# A Minibinder Against a Plant WD Repeat Protein

Our target was WD repeat-containing protein 44-like, from the flowering plants of Mesangiospermae. Its site combined largely hydrophobic strands with neighboring loops and a short helix.

The target sequence, possibly a single domain: MNGFFGSDGDFMESPVTCVQFNPVNDKYFISGSIDGKVRIWEIPHCQVVDWTDVREIVTAVCYQPDGQGGIVGSMTGNCRFYDASDNHLQLVKQICLQGKKKSPGKRITGFQFSPSDPTKLMVTSADSQVRILDGFDVIFKYRGGCSTPISCH

The starting minibinder, of 82 residues: MSPKEIRRLFLKELKEVVEKNKNSPLLKLQTAAYKLLGKFIIFILKYNAENGGIYSFKEIKNLFEFVQRKVHQEIDEHERRQ

Predicted structure:
């Protein structure tokens, strides 16, 4: 069935930038893509059950810890917060994380919820800024070094 | 195929992508690496399904995290050298 996974297969139509399983329901995962689409997939049939188009490159995705929401980061520094209950994406809020001195926003590189306080979200961007959000509000901003566990010294 | 063998295969293919693109603009490397990432995400799911669910959810999750981490690491390193 899957001998079609050759180098030129249809799979390459939408390069995937990021994925994450729903933390409380392992039948679903969310993906981002260069094509600007965010998709929720259902296992085992690997079918898209909902999607939205943010009209720019998606560079980070994350479920809320309760699995009922999603956060989407883009190449231009936009963070979009979605309700994802029943695996349907509805935009709740969009914020733009601007760079220093009113410079354009930089690629969002990652999201991480605090393990001890799921109301706090760490957002990293390509300009080495790290922001802590409480809900939709940036409550701390600082210049971090490499903050990813694999690439930090 | 075991999860360890999948990781080894992915690293081999990623190394080839990075080498082919070591002097390329960032977007060209990103596009090639994200195509490879998508390829392996689907491969892992379909291979598991076709073989009756031989991987636990934890194993699949760890594979997804591994391949994403390696792609993002290579992209970040390339961007830093520009």
């Amino acid at each position: 069935m899957n001998g079609f996974f050759g180098s030129d297969g249809d799979f390459m139509e939408s390069p995937v930038t990021c994925v994450q399983f729903n933390p409380v329901n392992d039948k679903y995962f969310i993906s981002g893509s260069i094509d600007g689409k965010v998709r929720i997939w259902e296992i085992p049939h690997c079918q898209v059950v909902d999607w939205t188009d943010v009209r720019e490159i998606v560079t980070a995705v994350c479920y809320q810890p309760d699995g009922q929401g999603g956060i989407v980061g883009s190449m231009t520094g936009n963070c979009r917060f979605y309700d994802a209950s029943d695996n349907h994406l509805q935009l709740v809020k969009q914020i733009c994380l601007q760079g220093k001195k009113k410079s354009p926003g930089k690629r969002i590189t990652g999201f991480q919820f605090s393990p001890s306080d799921p109301t706090k979200l760490m957002v990293t961007s390509a300009d080495s800024q790290v922001r802590i959000l409480d809900g939709f509000d940036v409550i701390f901003k600082y210049r971090g070094g490499c903050s990813t566990p694999i690439s930090c010294h | 195929m075991s999860p360890k063998e999948i990781r080894r295969l992915f690293l081999k293919e990623l190394k080839e992508v990075v080498e082919k693109n070591k002097n390329s603009p960032l977007l060209k490397l990103q596009t090639a690496a994200y195509k490879l990432l998508g390829k392996f995400i689907i491969f892992i799911l379909k291979y598991n399904a076709e073989n009756g669910g031989i991987y636990s959810f934890k194993e699949i999750k760890n594979l997804f995290e591994f391949v994403q981490r390696k792609v993002h690491q290579e992209i970040d390193e390339h961007e830093r050298r520009q």

The binder presented its second and third helices. Its Tyr34 made a backbone hydrogen bond with target Val16, its Ile41, Leu45 and Phe64 gathered around target Phe29, and its Asp76 and Glu79 formed salt bridges with target Arg107.

Every structure and outcome here came from computation, with no assay behind it.

## Y34M and L45W

The predicted outcome of Y34M with L45W was a large loss of target engagement. Binder Tyr34 had rested on target Pro15 through Thr17 and Ile34, and binder Leu45 on target Phe29 and Cys46. The candidate could not be placed reliably, so neither mutation could be singled out.

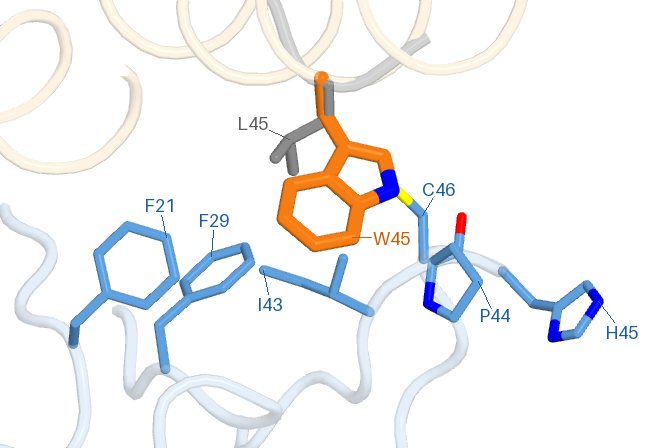
L45W laid onto the earlier pose, with the old side chain gray, the new one orange, and target residues including Phe29 and Cys46 blue. In every panel, a dashed line is a polar contact in that particular model; the description keeps to bonds found in a majority of the models.

## I42W and L45W

I42W and L45W, placed in the starting design, shifted predicted binding very unfavorably. Binder Ile42 had touched target Phe11, and again no dependable pose emerged. With L45W common to both failures, we might suspect that tryptophan was too bulky there.

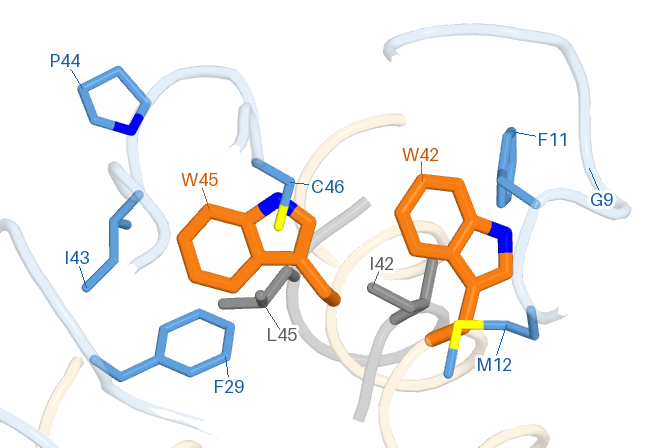
L45W and I42W near target Phe11, Met12, Phe29 and Cys46.

## T31V and L37F

What T31V with L37F did to predicted binding was improve it greatly. Binder Val31, with a methyl replacing threonine's hydroxyl, settled against target Ile34. Binder Leu37 had reached only target Thr17, whereas the phenylalanine lay along Val16 through Val19. Better burial of this strand edge plausibly helped, and both mutations were carried forward.

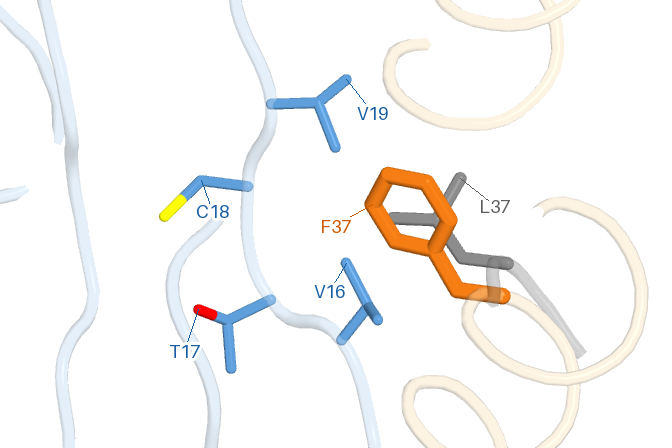
L37F beside target Val16, Thr17, Cys18 and Val19.

## K35L, E50A and K61V

With K35L, E50A and K61V, modelled recognition was far poorer than in the best design so far. Binder positions 35 and 61 still met target Pro15 and Phe21, and position 50 still had no steady partner. But the binder moved, its Ile41 trading target Phe29 for Phe11 and its Ile42 leaving target Trp41.

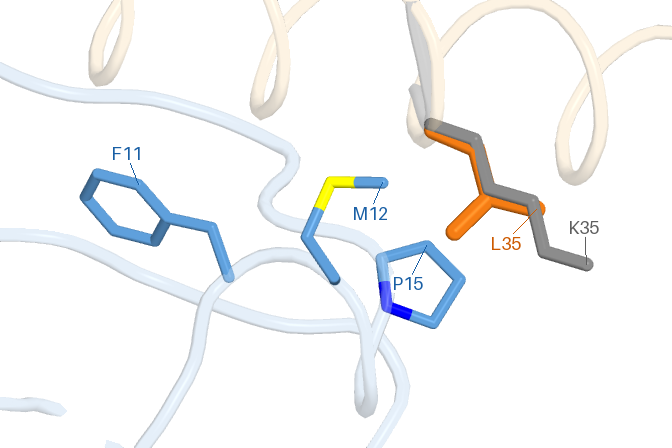
K35L near target Phe11, Met12 and Pro15, with the old binder laid onto the new pose.

## K35Y, F43V and F64R

The outcome of K35Y, F43V and F64R was a large loss of predicted binding, and no trustworthy pose remained. Binder Phe64 had sat among target Val19, Phe21 and Phe29. Burying a charge there would probably be costly, though the other mutations may have contributed.

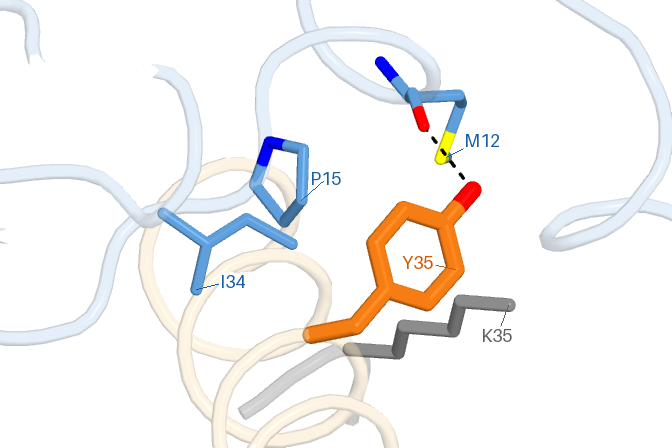
K35Y near target Met12, Pro15 and Ile34.

## K39Y, F40L and L45F

For computed engagement, K39Y, F40L and L45F meant a steep loss. Binder Tyr39 and Leu40 picked up the target's amino-terminal segment around Phe5, while binder Phe45 lacked leucine's contact with target Trp41. The pose shifted, and the new contacts apparently did not repay those lost on the strands.

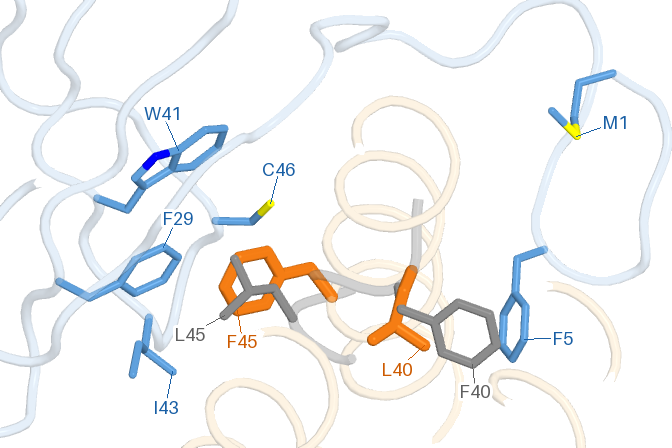
L45F and F40L with target Phe5, Phe29, Trp41 and Cys46.

## Q30D, G38W and Q68I

Introducing Q30D, G38W and Q68I pushed predicted binding sharply down and left the pose uncertain. Binder Gly38 had grazed target Ser14 and Val16, perhaps leaving no room for tryptophan. Isoleucine also could not replace the hydrogen bond from binder Gln68 to the backbone of target Val19.

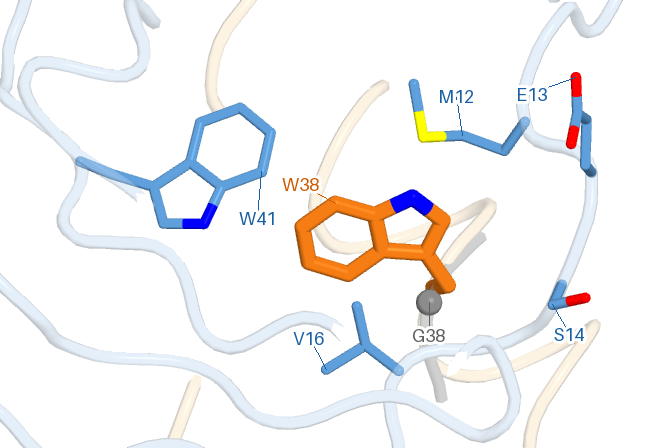
G38W near target Ser14, Val16 and Trp41.

## K61W and E79D

What K61W with E79D did to expected binding was reduce it greatly. Binder Trp61 met target Phe21, as lysine had. Binder Asp79 lost the salt bridge to target Arg107, plausibly because aspartate is shorter, but its share of the loss was not isolated.

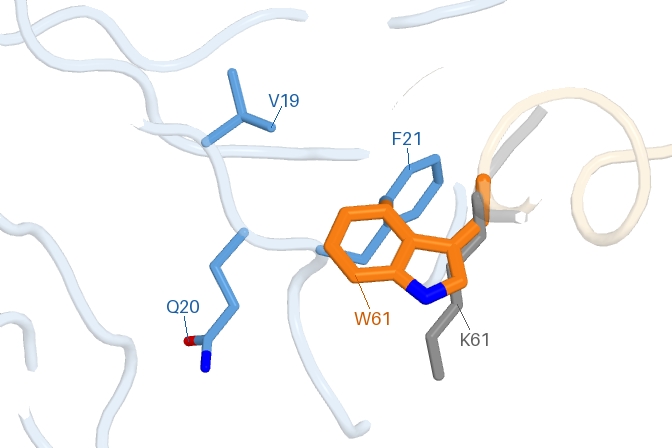
K61W beside target Val19, Gln20 and Phe21.

## K35R, K39M and K61R

In the K35R, K39M and K61R candidate, predicted recognition about equaled that of the best design so far. The arginines preserved both the positive charge and the contacts with target Pro15 and Phe21, and binder Met39 reached target Met1. None was kept.

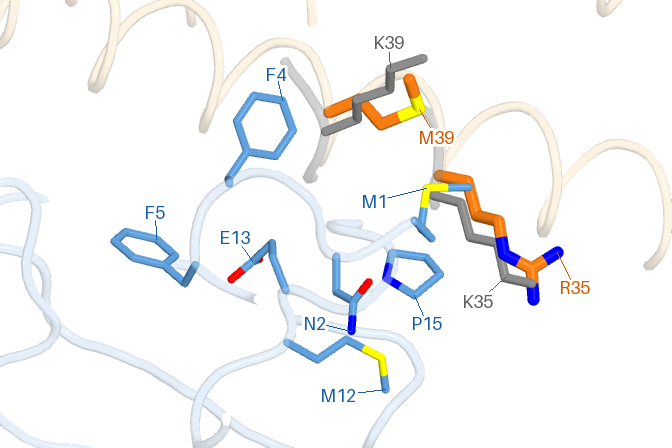
K39M and K35R near target Met1, Phe5 and Pro15.

## F57R and I60V

The outcome of F57R with I60V was a large loss of modelled binding. Binder Arg57 gained a salt bridge to target Asp26 but gave up the ring's contacts with target Ile43 and Pro44. The smaller binder Val60 also lost target Ile43. An ion pair seemingly could not make up for uncovering this loop.

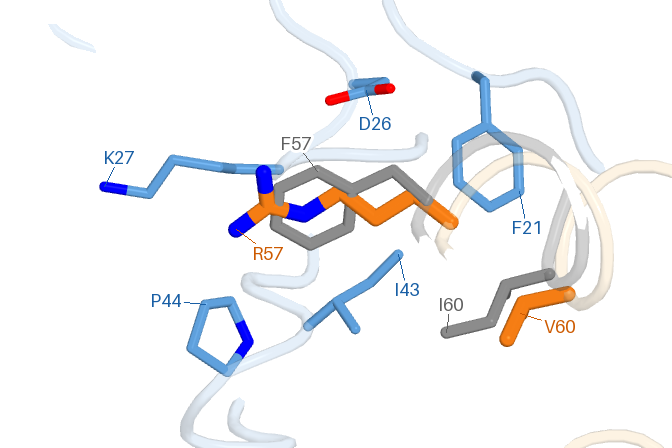
F57R and I60V with target Phe21, Asp26, Ile43 and Pro44.

## I42V and F57I

For predicted engagement, I42V with F57I brought no real change. Binder position 42 exchanged target Trp41 for Met12, while binder Ile57 kept target Asp26 and Lys27 but released Ile43 and Pro44. Smaller hydrophobic residues seemed tolerable here, and the best design so far stood.

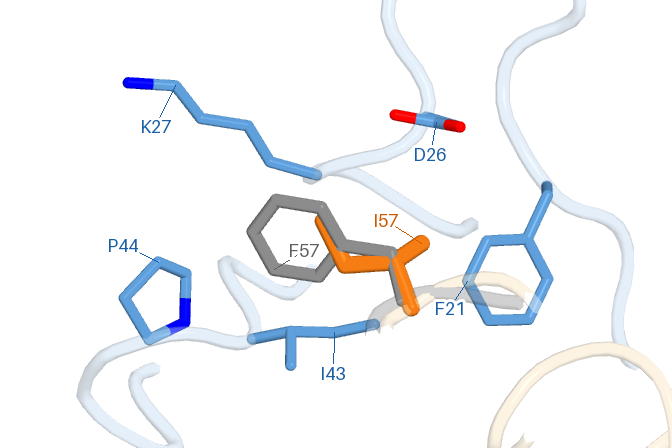
F57I near target Asp26, Lys27, Ile43 and Pro44.

## Q30E, K46M and F64I

Q30E, K46M and F64I, placed in the best design so far, shifted computed binding very unfavorably. Binder Glu30 only brushed target Arg107, binder Met46 leaned on target Cys46, and binder Ile64 kept target Phe21 and Phe29 but lost Val19. With gains and losses elsewhere too, the contacts did not explain so large a drop.

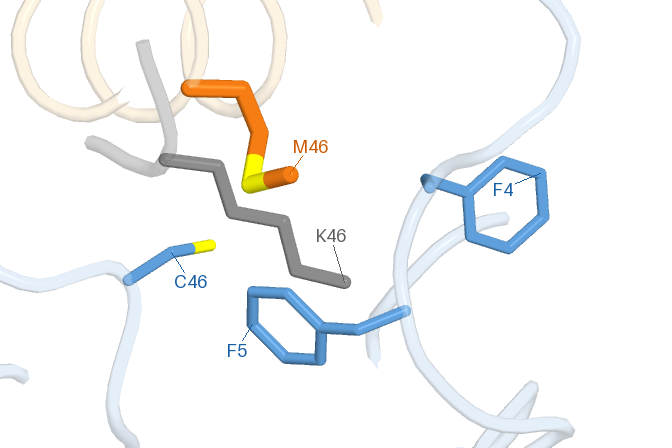
K46M near target Phe4, Phe5 and Cys46.

## F37L, I42V and F57L

Together, F37L, I42V and F57L reduced predicted binding severely. Binder Leu37 only skimmed the strand edge that phenylalanine had covered. Binder Val42 met target Met12, and binder Leu57 met target Asp26 and Ile43. The pose moved, suggesting that these side chains could not all shrink at once in this setting.

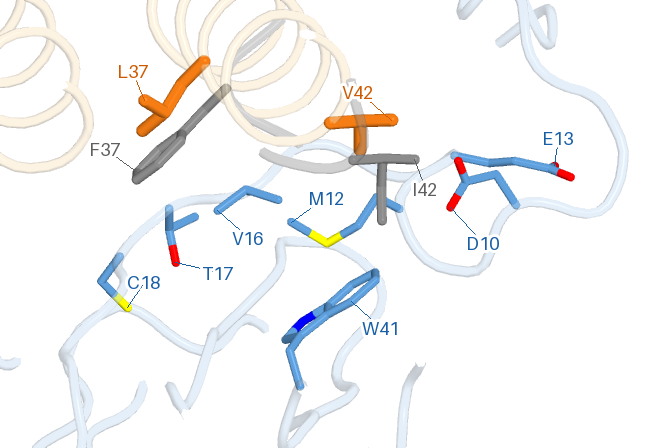
I42V and F37L with target Met12, Val16, Thr17 and Trp41.

## I42V, F57I and F64I

With I42V, F57I and F64I, predicted recognition improved over the best design so far. Binder Ile64 held target Phe21 and Phe29, and binder Ile57 touched target Asp26 and Ile43. In a shifted pose, binder Ile41 gained target Val16 and Trp41, while binder Val42 and Lys46 met target Met12.

Recall that I42V with F57I had been neutral, so F64I made the difference here, perhaps by letting the helices reseat. Yet beside Q30E and K46M it had been part of a large loss, so its value may depend on its companions. All three mutations were carried forward.

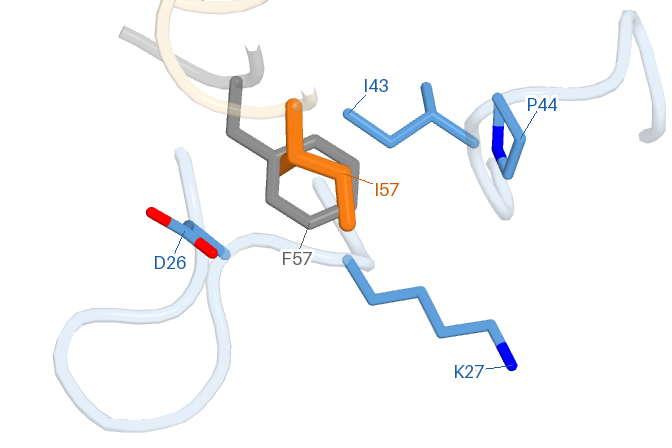
F57I beside target Asp26, Lys27, Ile43 and Pro44.

## Q30V, F37V and E79D

The outcome of Q30V, F37V and E79D was a loss of predicted binding. Binder Val37 kept target Val16 but no longer reached Thr17 or Val19, and the pose changed. Binder positions 30 and 79 had made little contact beforehand, which made the missing ring a plausible, unproven cause.

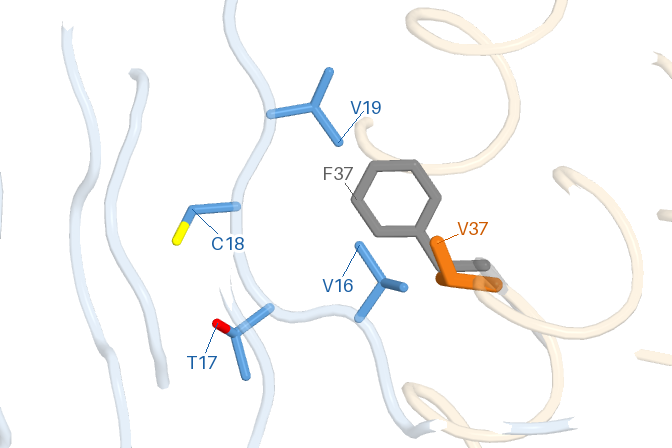
F37V alongside target Val16 through Val19.

## I64Y and Q68W

For modelled engagement, I64Y with Q68W brought a heavy loss. Binder Ile64 had lain against target Phe21 and Phe29, and binder Gln68 against target Val19. Two large aromatics a helical turn apart may have crowded the strands, but no reliable pose was available to show it.

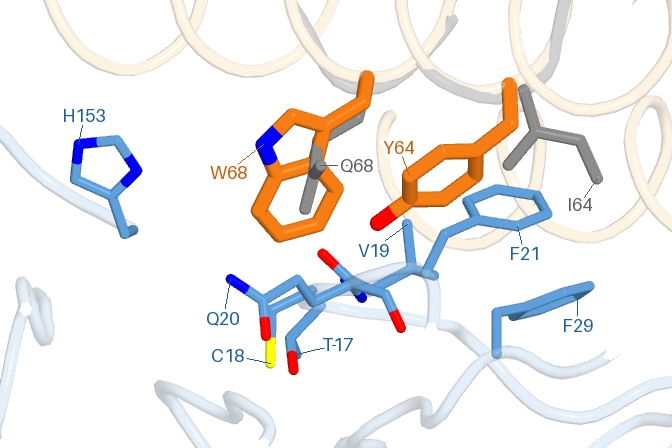
I64Y and Q68W laid onto the earlier pose, near target Val19, Phe21 and Phe29.

## F37L, Q68A and R80A

F37L, Q68A and R80A, placed in the best design so far, left predicted binding about where it was. Binder Leu37 kept only target Val16, binder Ala68 lost the hydrogen bond to target Val19, and binder position 80 had no steady partner either way. The contacts did not explain this tolerance, and the mutations were not kept.

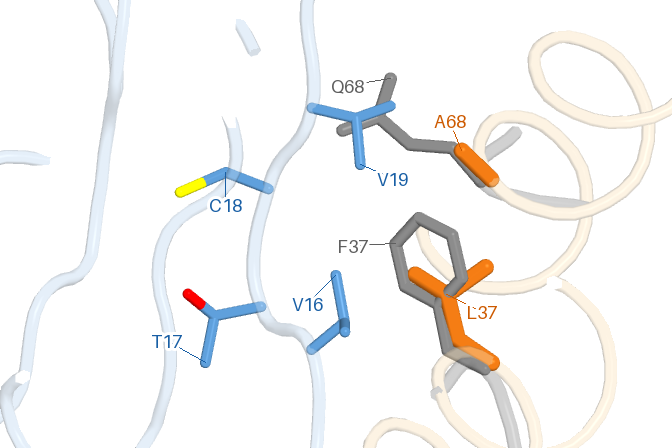
F37L and Q68A beside target Val16 through Val19.

## T31V, L37F, I42V, F57I and F64I together

The best design overall carried these five mutations and was predicted to bind far better than the start.

Its sequence: MSPKEIRRLFLKELKEVVEKNKNSPLLKLQVAAYKLFGKFIVFILKYNAENGGIYSIKEIKNLIEFVQRKVHQEIDEHERRQ

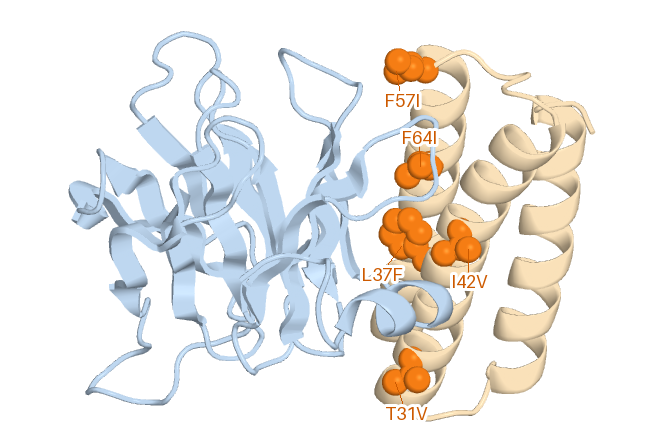
The final complex, with the target pale blue, the binder pale orange and the side chains changed from the start as orange spheres.

So what did this target want? Along its Pro15 to Val19 stretch, the predictions favored a binder with Tyr34 and Phe37, accompanied by hydrogen bonds from binder Gln68 and His72 to the target backbone. Phe37 and Gln68 were, however, dispensable in one setting.

Over target Phe21, Phe29, Trp41 and Ile43, they favored medium-sized aliphatic side chains: binder Ile41, Leu45, Ile57, Ile60 and Ile64, with binder Val42 against target Met12. Lysine or arginine suited binder positions 35 and 61.

They disfavored candidates with tryptophan at binder positions 38, 42, 61 or 68, an aromatic at 45, tyrosine at 64, or arginine at 57 or 64. Each of those came with other mutations, so the safest reading is a predicted preference for closely fitting nonpolar side chains, without excess bulk or buried charge.